A phenylalanine, set between an isoleucine and a glutamate on a strand near the end of the chain, is the landmark of this site. It belongs to our target, a DUF5615 domain-containing protein from Flavobacterium, and we approach it with a 71-residue minibinder.

Target sequence: MKLLLDENLSWRMIKKLTPYFTEVVHASELKIIQPANDISIWNYAKKNGFTILSKDDDFEKIVLLKKAPPKLIYLKTYNLDTKKLVDLIIENKDKITEFIDSDENDIFEIYSN

Starting binder: QSLLEQALDRIRRHGLELTPELRRAIREARASEEEQRRRDPGPEAGQDVRYLSLRPLRRLWRVILRAIRAQ

Co-folded model of the target and the binder:
Amino acid sequence: MKLLLDENLSWRMIKKLTPYFTEVVHASELKIIQPANDISIWNYAKKNGFTILSKDDDFEKIVLLKKAPPKLIYLKTYNLDTKKLVDLIIENKDKITEFIDSDENDIFEIYSN
Amino acid sequence: QSLLEQALDRIRRHGLELTPELRRAIREARASEEEQRRRDPGPEAGQDVRYLSLRPLRRLWRVILRAIRAQ
């Protein structure tokens, strides 16, 4: 499974997530015009087989209007530090795998609080 | 504000006529949202995660955008 972290997530998450996923990249390191806009990130994810990980509702709107893939993991978390956020993602790795492999769903939401 | 609520606001703001097609798309989007919430309640049942399909909502938005363009 390949994850693309949007600009609003800490790039420090890459090191912590990499042992659990095939590839983890941050939007700031993509070979596209920087700073990357949401449409450019979307197109990169589609071309390269990434699932997008984001806290931002802008990608929700893009998934709505532009059919998946790529799919969206939508973090509806509140005031979590990076370690706790990473722990939630890893804790749900099996469900994320099932989500990515399914043909039925567009968004996987992760909650806290 | 949910994507369904945003769609309804867009209909109101543009003064779109509630044709049978638009009414049907609204009904289907509401029914799908209720079914998904019942089947996978997520945080209301204390769960940390939820799976969402946007297919009925995507259909509603396509009808809305087509109607706006026809004005």

All structures and binding outcomes here come from computation, not measurement.

The landmark is the target's F108. Binder residues 48 to 52 run alongside its strand, pairing backbone to backbone, while the binder's L3, L54, R58 and W61 gather around L64 on a target helix. Mutations are always in the binder. Each variant is built on and compared with the reference, the best design so far.

## Variant 1: R50Q and Y51W

What do R50Q and Y51W do in the binder's strand?

Prediction: The pair is predicted to be damaging. Q50 keeps the backbone pairing with the target's E109 but loses arginine's salt bridge to it, and rests against the target's Y111 instead of hydrogen bonding to it. W51 still covers the target's F99 and F108 and extends to E98 and N105. The lost charge pair may outweigh the extra packing, though either mutation could be responsible.

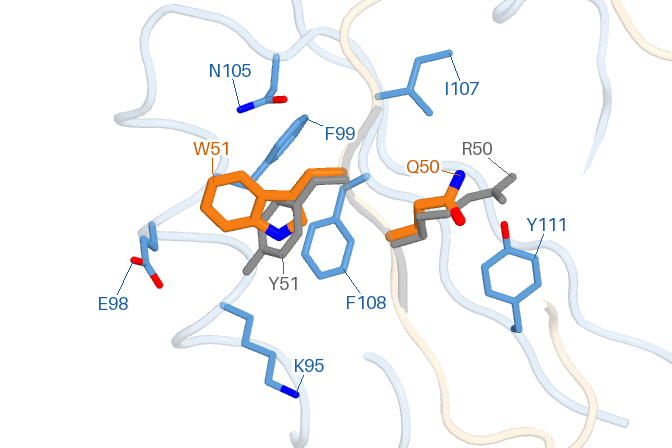
Y51W and R50Q near the target's F99, F108 and Y111, with old side chains in gray, new ones in orange and target residues in blue. The close-ups each come from a single predicted structure, whose polar contacts are dashed; the description keeps to bonds found in a majority of the models.

## Variant 2: S53E and L54A

How does the loop after the strand respond to S53E and L54A?

Prediction: Together they are predicted to be highly damaging, and the binder cannot be placed reliably. In the reference, S53 hydrogen bonds to the backbone of the target's E104, and L54 nestles among its V63, L64, D106 and I107. Alanine would leave that mostly hydrophobic patch underfilled, while glutamate would bring negative charge to an acidic stretch.

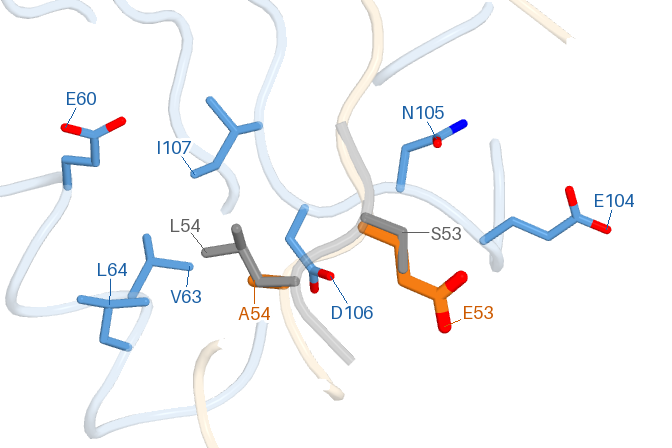
L54A and S53E near the target's V63, L64, E104 and I107.

## Variant 3: R50K and L54W

What about R50K in the strand with L54W in the loop?

Prediction: This combination is predicted to be severely damaging, with no dependable binding mode. Lysine preserves the charge that pairs with the target's E109, so suspicion falls more on tryptophan, which may be too bulky for leucine's place. The two are not tested separately.

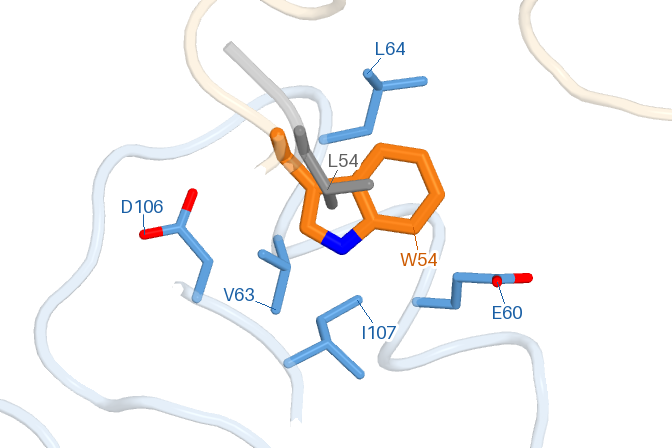
L54W beside the target's V63, L64 and I107.

## Variant 4: L52I and L57I

Does it matter if L52I and L57I swap leucine for its isomer, in the strand and the third helix?

Prediction: The swaps are predicted to be tolerated, with no real gain, so the reference stays. I52 keeps its backbone bonds and adds packing on the target's I107, and I57 meets the target's L64, which leucine only grazes. The binder's R50 loses its salt bridge to the target's E109, so that bridge is apparently not indispensable.

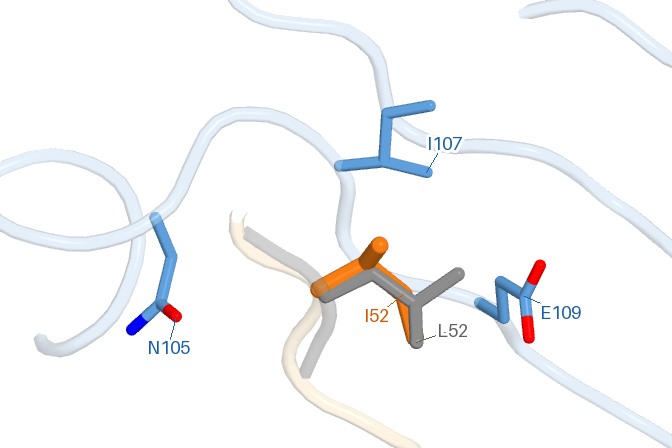
L52I beside the target's I107 and E109.

## Variant 5: Y51F

What happens when Y51F removes a hydroxyl from the strand?

Prediction: Y51F is predicted to be tolerated, leaving the reference unchanged. The ring stays on the target's F99 and F108 and also touches K95, E98 and N105, while the binder's L52 slips off the target's E109. The hydroxyl seems to matter little.

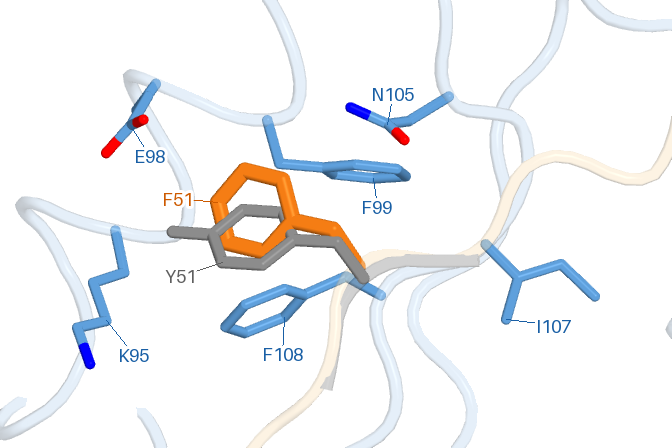
Y51F among the target's K95, E98, F99 and F108.

## Variant 6: L52R

What does a positive charge at the strand's end, L52R, bring?

Prediction: This mutation is predicted to be advantageous and is carried forward. Leucine merely leans on the target's E109. Arginine keeps the backbone bonds to the target's D106 and I107, packs along I107 and E109, and forms salt bridges with both E60 and E109. Its long, charged side chain probably helps by tying the target's helix and strand to the binder together.

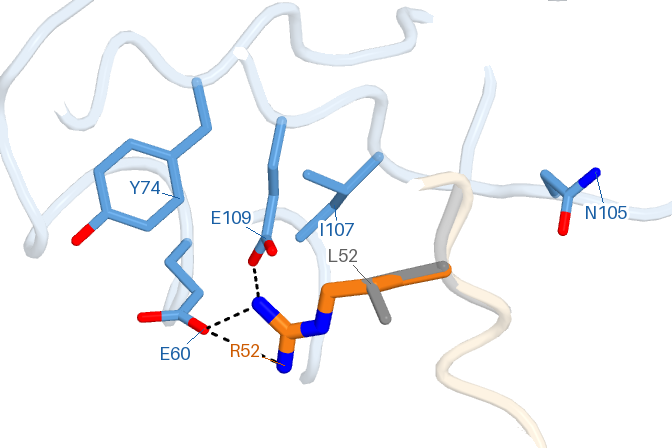
L52R with the target's E60, I107 and E109.

## Variant 7: V49E and L54K

How do V49E in the strand and L54K in the loop fare?

Prediction: They are predicted to be very damaging, and no convincing complex emerges. V49 normally lies against the target's F108, and L54 against its V63, L64 and I107. Each mutation would press a charge onto a hydrophobic surface, which usually costs more than it returns.

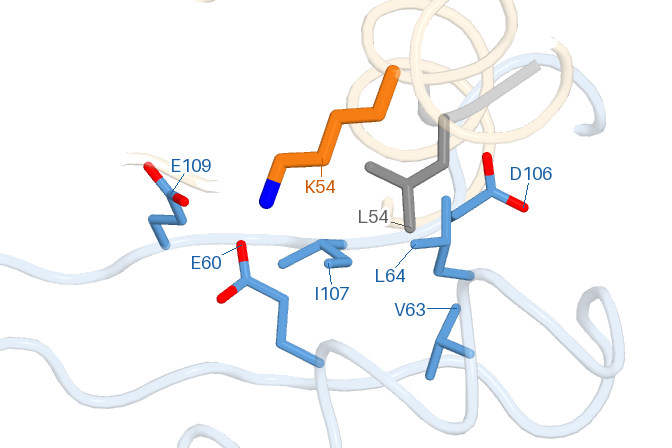
L54K, with the variant laid onto the earlier design's pose, near the target's V63, L64 and I107.

## Variant 8: D48N and S53N

What if D48N and S53N put an asparagine in the loop on each side of the strand?

Prediction: The double mutation is predicted to be advantageous and becomes the reference. N48 retains the backbone bond to the target's Y111. N53 hydrogen bonds to the backbone of the target's E104, which serine only brushes once R52 is present. That bond may help, as may shedding a negative charge near an acidic surface, but the credit cannot be divided.

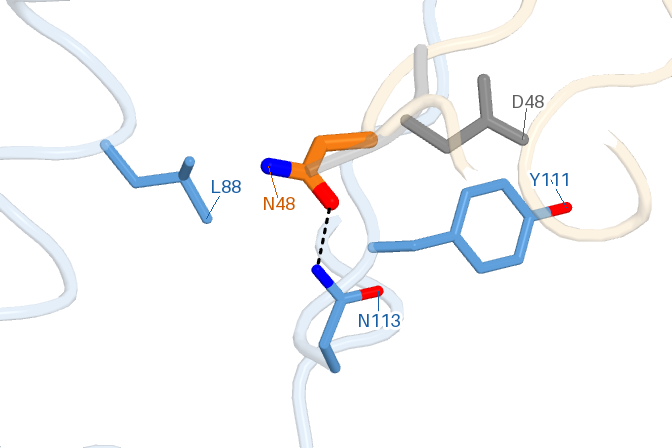
D48N near the target's L88, Y111 and N113.

## Variant 9: P43V and R58V

Can valines serve before the strand and in the third helix, as P43V and R58V?

Prediction: These mutations are predicted to be damaging. V43 rests on the target's Y111 just as proline does. V58 still touches the target's L64 and K67, but cannot reproduce arginine's salt bridge to D106 or its hydrogen bonds to the backbone of V63 and L64. Those losses are the likelier cause.

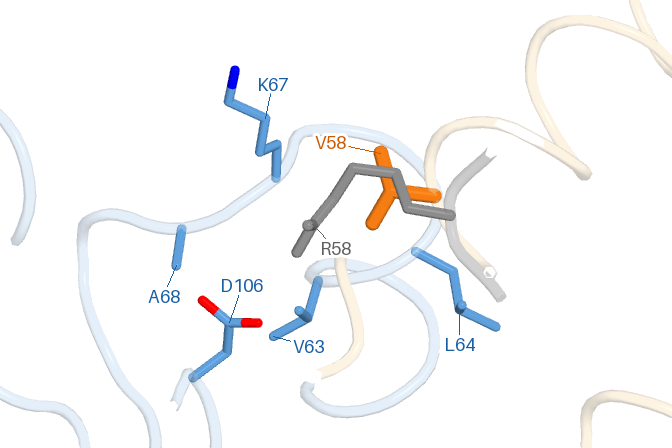
R58V near the target's V63, L64, K67 and D106.

## Variant 10: N53I and L54V

What follows from making the loop beta-branched with N53I and L54V?

Prediction: The result is predicted to be highly damaging, leaving the binder's position uncertain. Isoleucine has no polar side chain to offer the backbone of the target's E104, and valine may fall short of the patch leucine covers. Branching close to the backbone could also strain the loop.

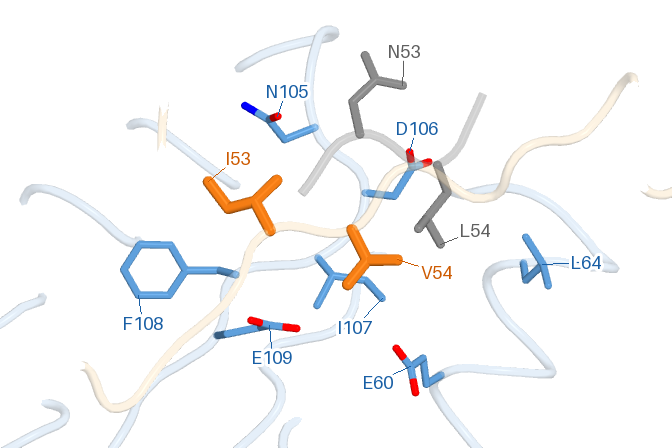
L54V and N53I, with the variant laid onto the earlier design's pose, near the target's L64, D106 and I107.

## Variant 11: L57I

What does L57I do alone in the third helix?

Prediction: It is predicted to be tolerated, with too little difference to replace the reference. Isoleucine again sits more closely on the target's L64, while the binder's W61 loses touch with the target's K61. An added contact need not make a better design.

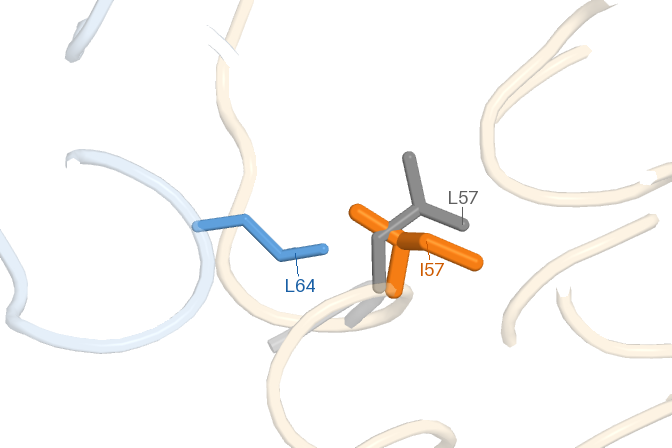
L57I beside the target's L64.

## Variant 12: R58Y

Can an aromatic ring stand in for the third helix's arginine, through R58Y?

Prediction: R58Y is predicted to be damaging. Tyrosine packs on the target's L64, K67 and D106, and hydrogen bonds to D106 and the backbone of A68. Like valine, though, it gives up the salt bridge and the bonds to the backbone of the target's V63 and L64. The binder's R62 also drifts near the target's like-charged K67. Arginine's charge and bonding geometry both seem to count.

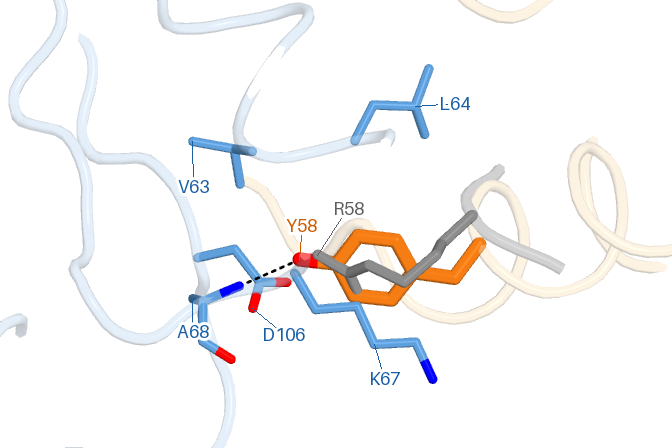
R58Y among the target's L64, K67, A68 and D106.

## Variant 13: L54F

How does the loop take L54F on its own?

Prediction: The larger side chain is predicted to be damaging. F54 keeps its contacts with the target's L64, D106 and I107 but trades V63 for E60, and the binder's R52 loses its salt bridge to that glutamate. Hydrophobicity alone appears insufficient here, with shape mattering too.

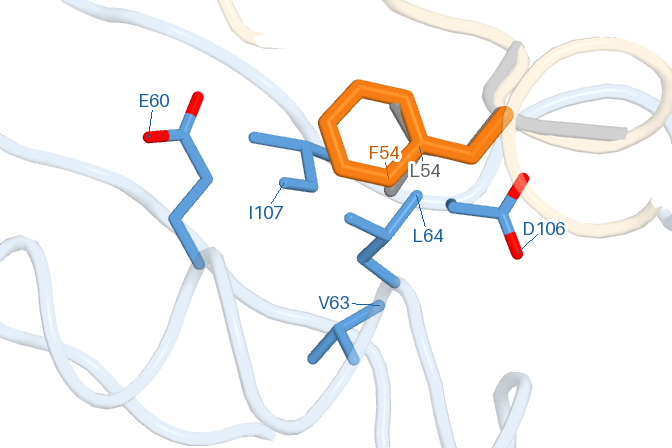
L54F among the target's E60, V63, L64 and I107.

## Variant 14: N48V and R50Y

What is the effect of N48V and R50Y, around the start of the strand?

Prediction: The pair is predicted to be strongly damaging. Both positions keep their backbone bonds, and Y50 lies across the target's E109 and Y111, but the salt bridge to E109 disappears. The binder's P43 leaves the target's Y111, while its Q47 picks up the target's L88 and N92. These shifts do not fully explain so large a drop.

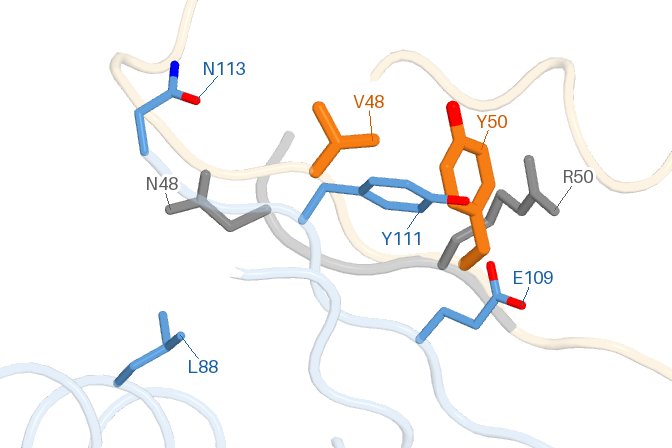
R50Y and N48V near the target's L88, E109 and Y111.

## Variant 15: L3S and L54M

What happens with L3S in the first helix and L54M in the loop?

Prediction: These changes are predicted to be damaging. L3 covers the target's E60 and L64, whereas serine hardly reaches L64. Methionine, like phenylalanine, misses the target's V63, and the bridge from the binder's R52 to the target's E60 again breaks. Either mutation could loosen the hold on this helix.

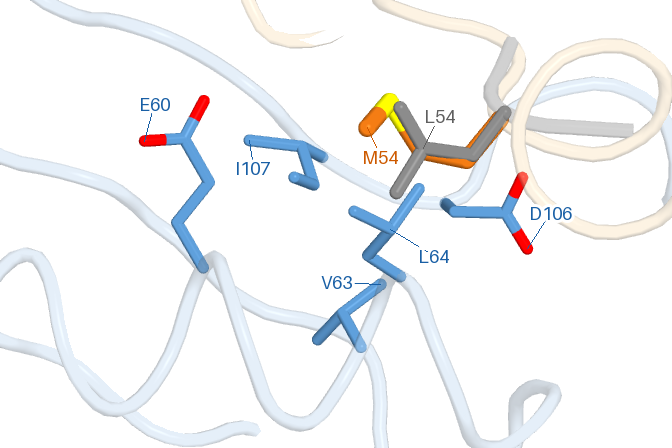
L54M near the target's E60, V63, L64 and I107.

## Variant 16: L3F and P56L

How do L3F in the first helix and P56L in the third perform?

Prediction: This pair is predicted to be advantageous and is kept. F3 holds on to the target's E60 and L64 and extends over its K61, which the binder's W61 no longer touches. Position 56 makes no lasting target contact before or after, but replacing proline could steady the helix. Either effect might supply the gain.

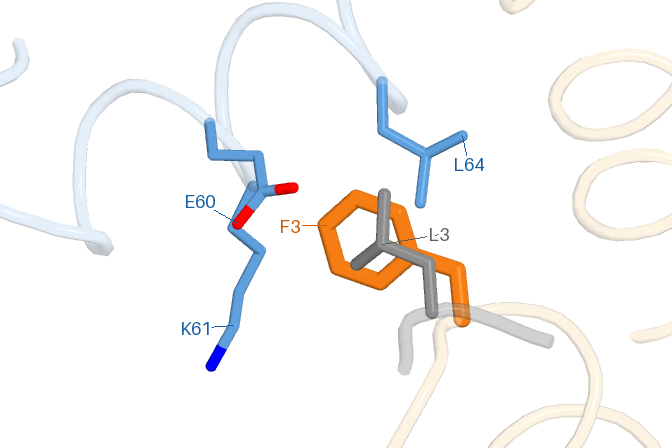
L3F against the target's E60, K61 and L64.

## What the target wants

The best design is variant 16, which carries L3F, D48N, L52R, S53N and P56L. It is predicted to bind far better than the start, with a confidently modelled interface.

Final binder: QSFLEQALDRIRRHGLELTPELRRAIREARASEEEQRRRDPGPEAGQNVRYRNLRLLRRLWRVILRAIRAQ

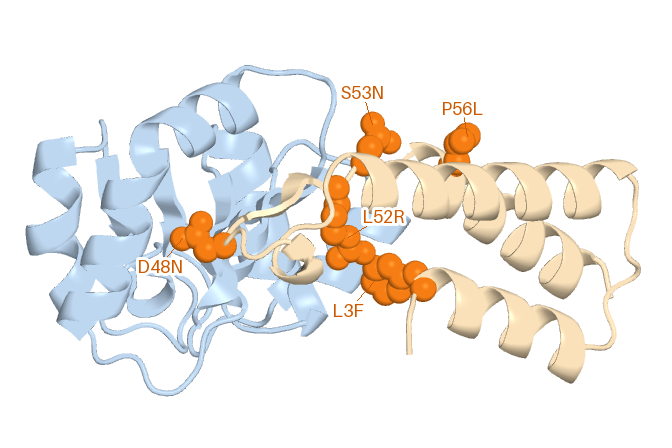
The final complex, with the target in pale blue, the binder in pale orange and side chains that differ from the start as orange spheres.

The predictions favor a binder strand that pairs with the target's D106 to Y111 and matches the chemistry along it. Valine at binder position 49 and tyrosine or phenylalanine at 51 cover the target's F108. Arginine at 52 bridges the target's E60 and E109, and arginine at 58 links its D106 to the helix backbone at V63 and L64. Arginine is also the safest choice at 50, although its replacements are only tried alongside other mutations.

Around the target's L64, the predictions favor leucine at binder position 54 and a large hydrophobic residue at 3, with W61 alongside. Asparagines at 48 and 53 do well as a pair, as does leucine at 56 with F3, while 57 accepts leucine or isoleucine. Avoid trading the interface arginines for neutral packing or putting charges on hydrophobic patches. Above all, leave L54 in place: every variant that changes it is predicted to bind less well.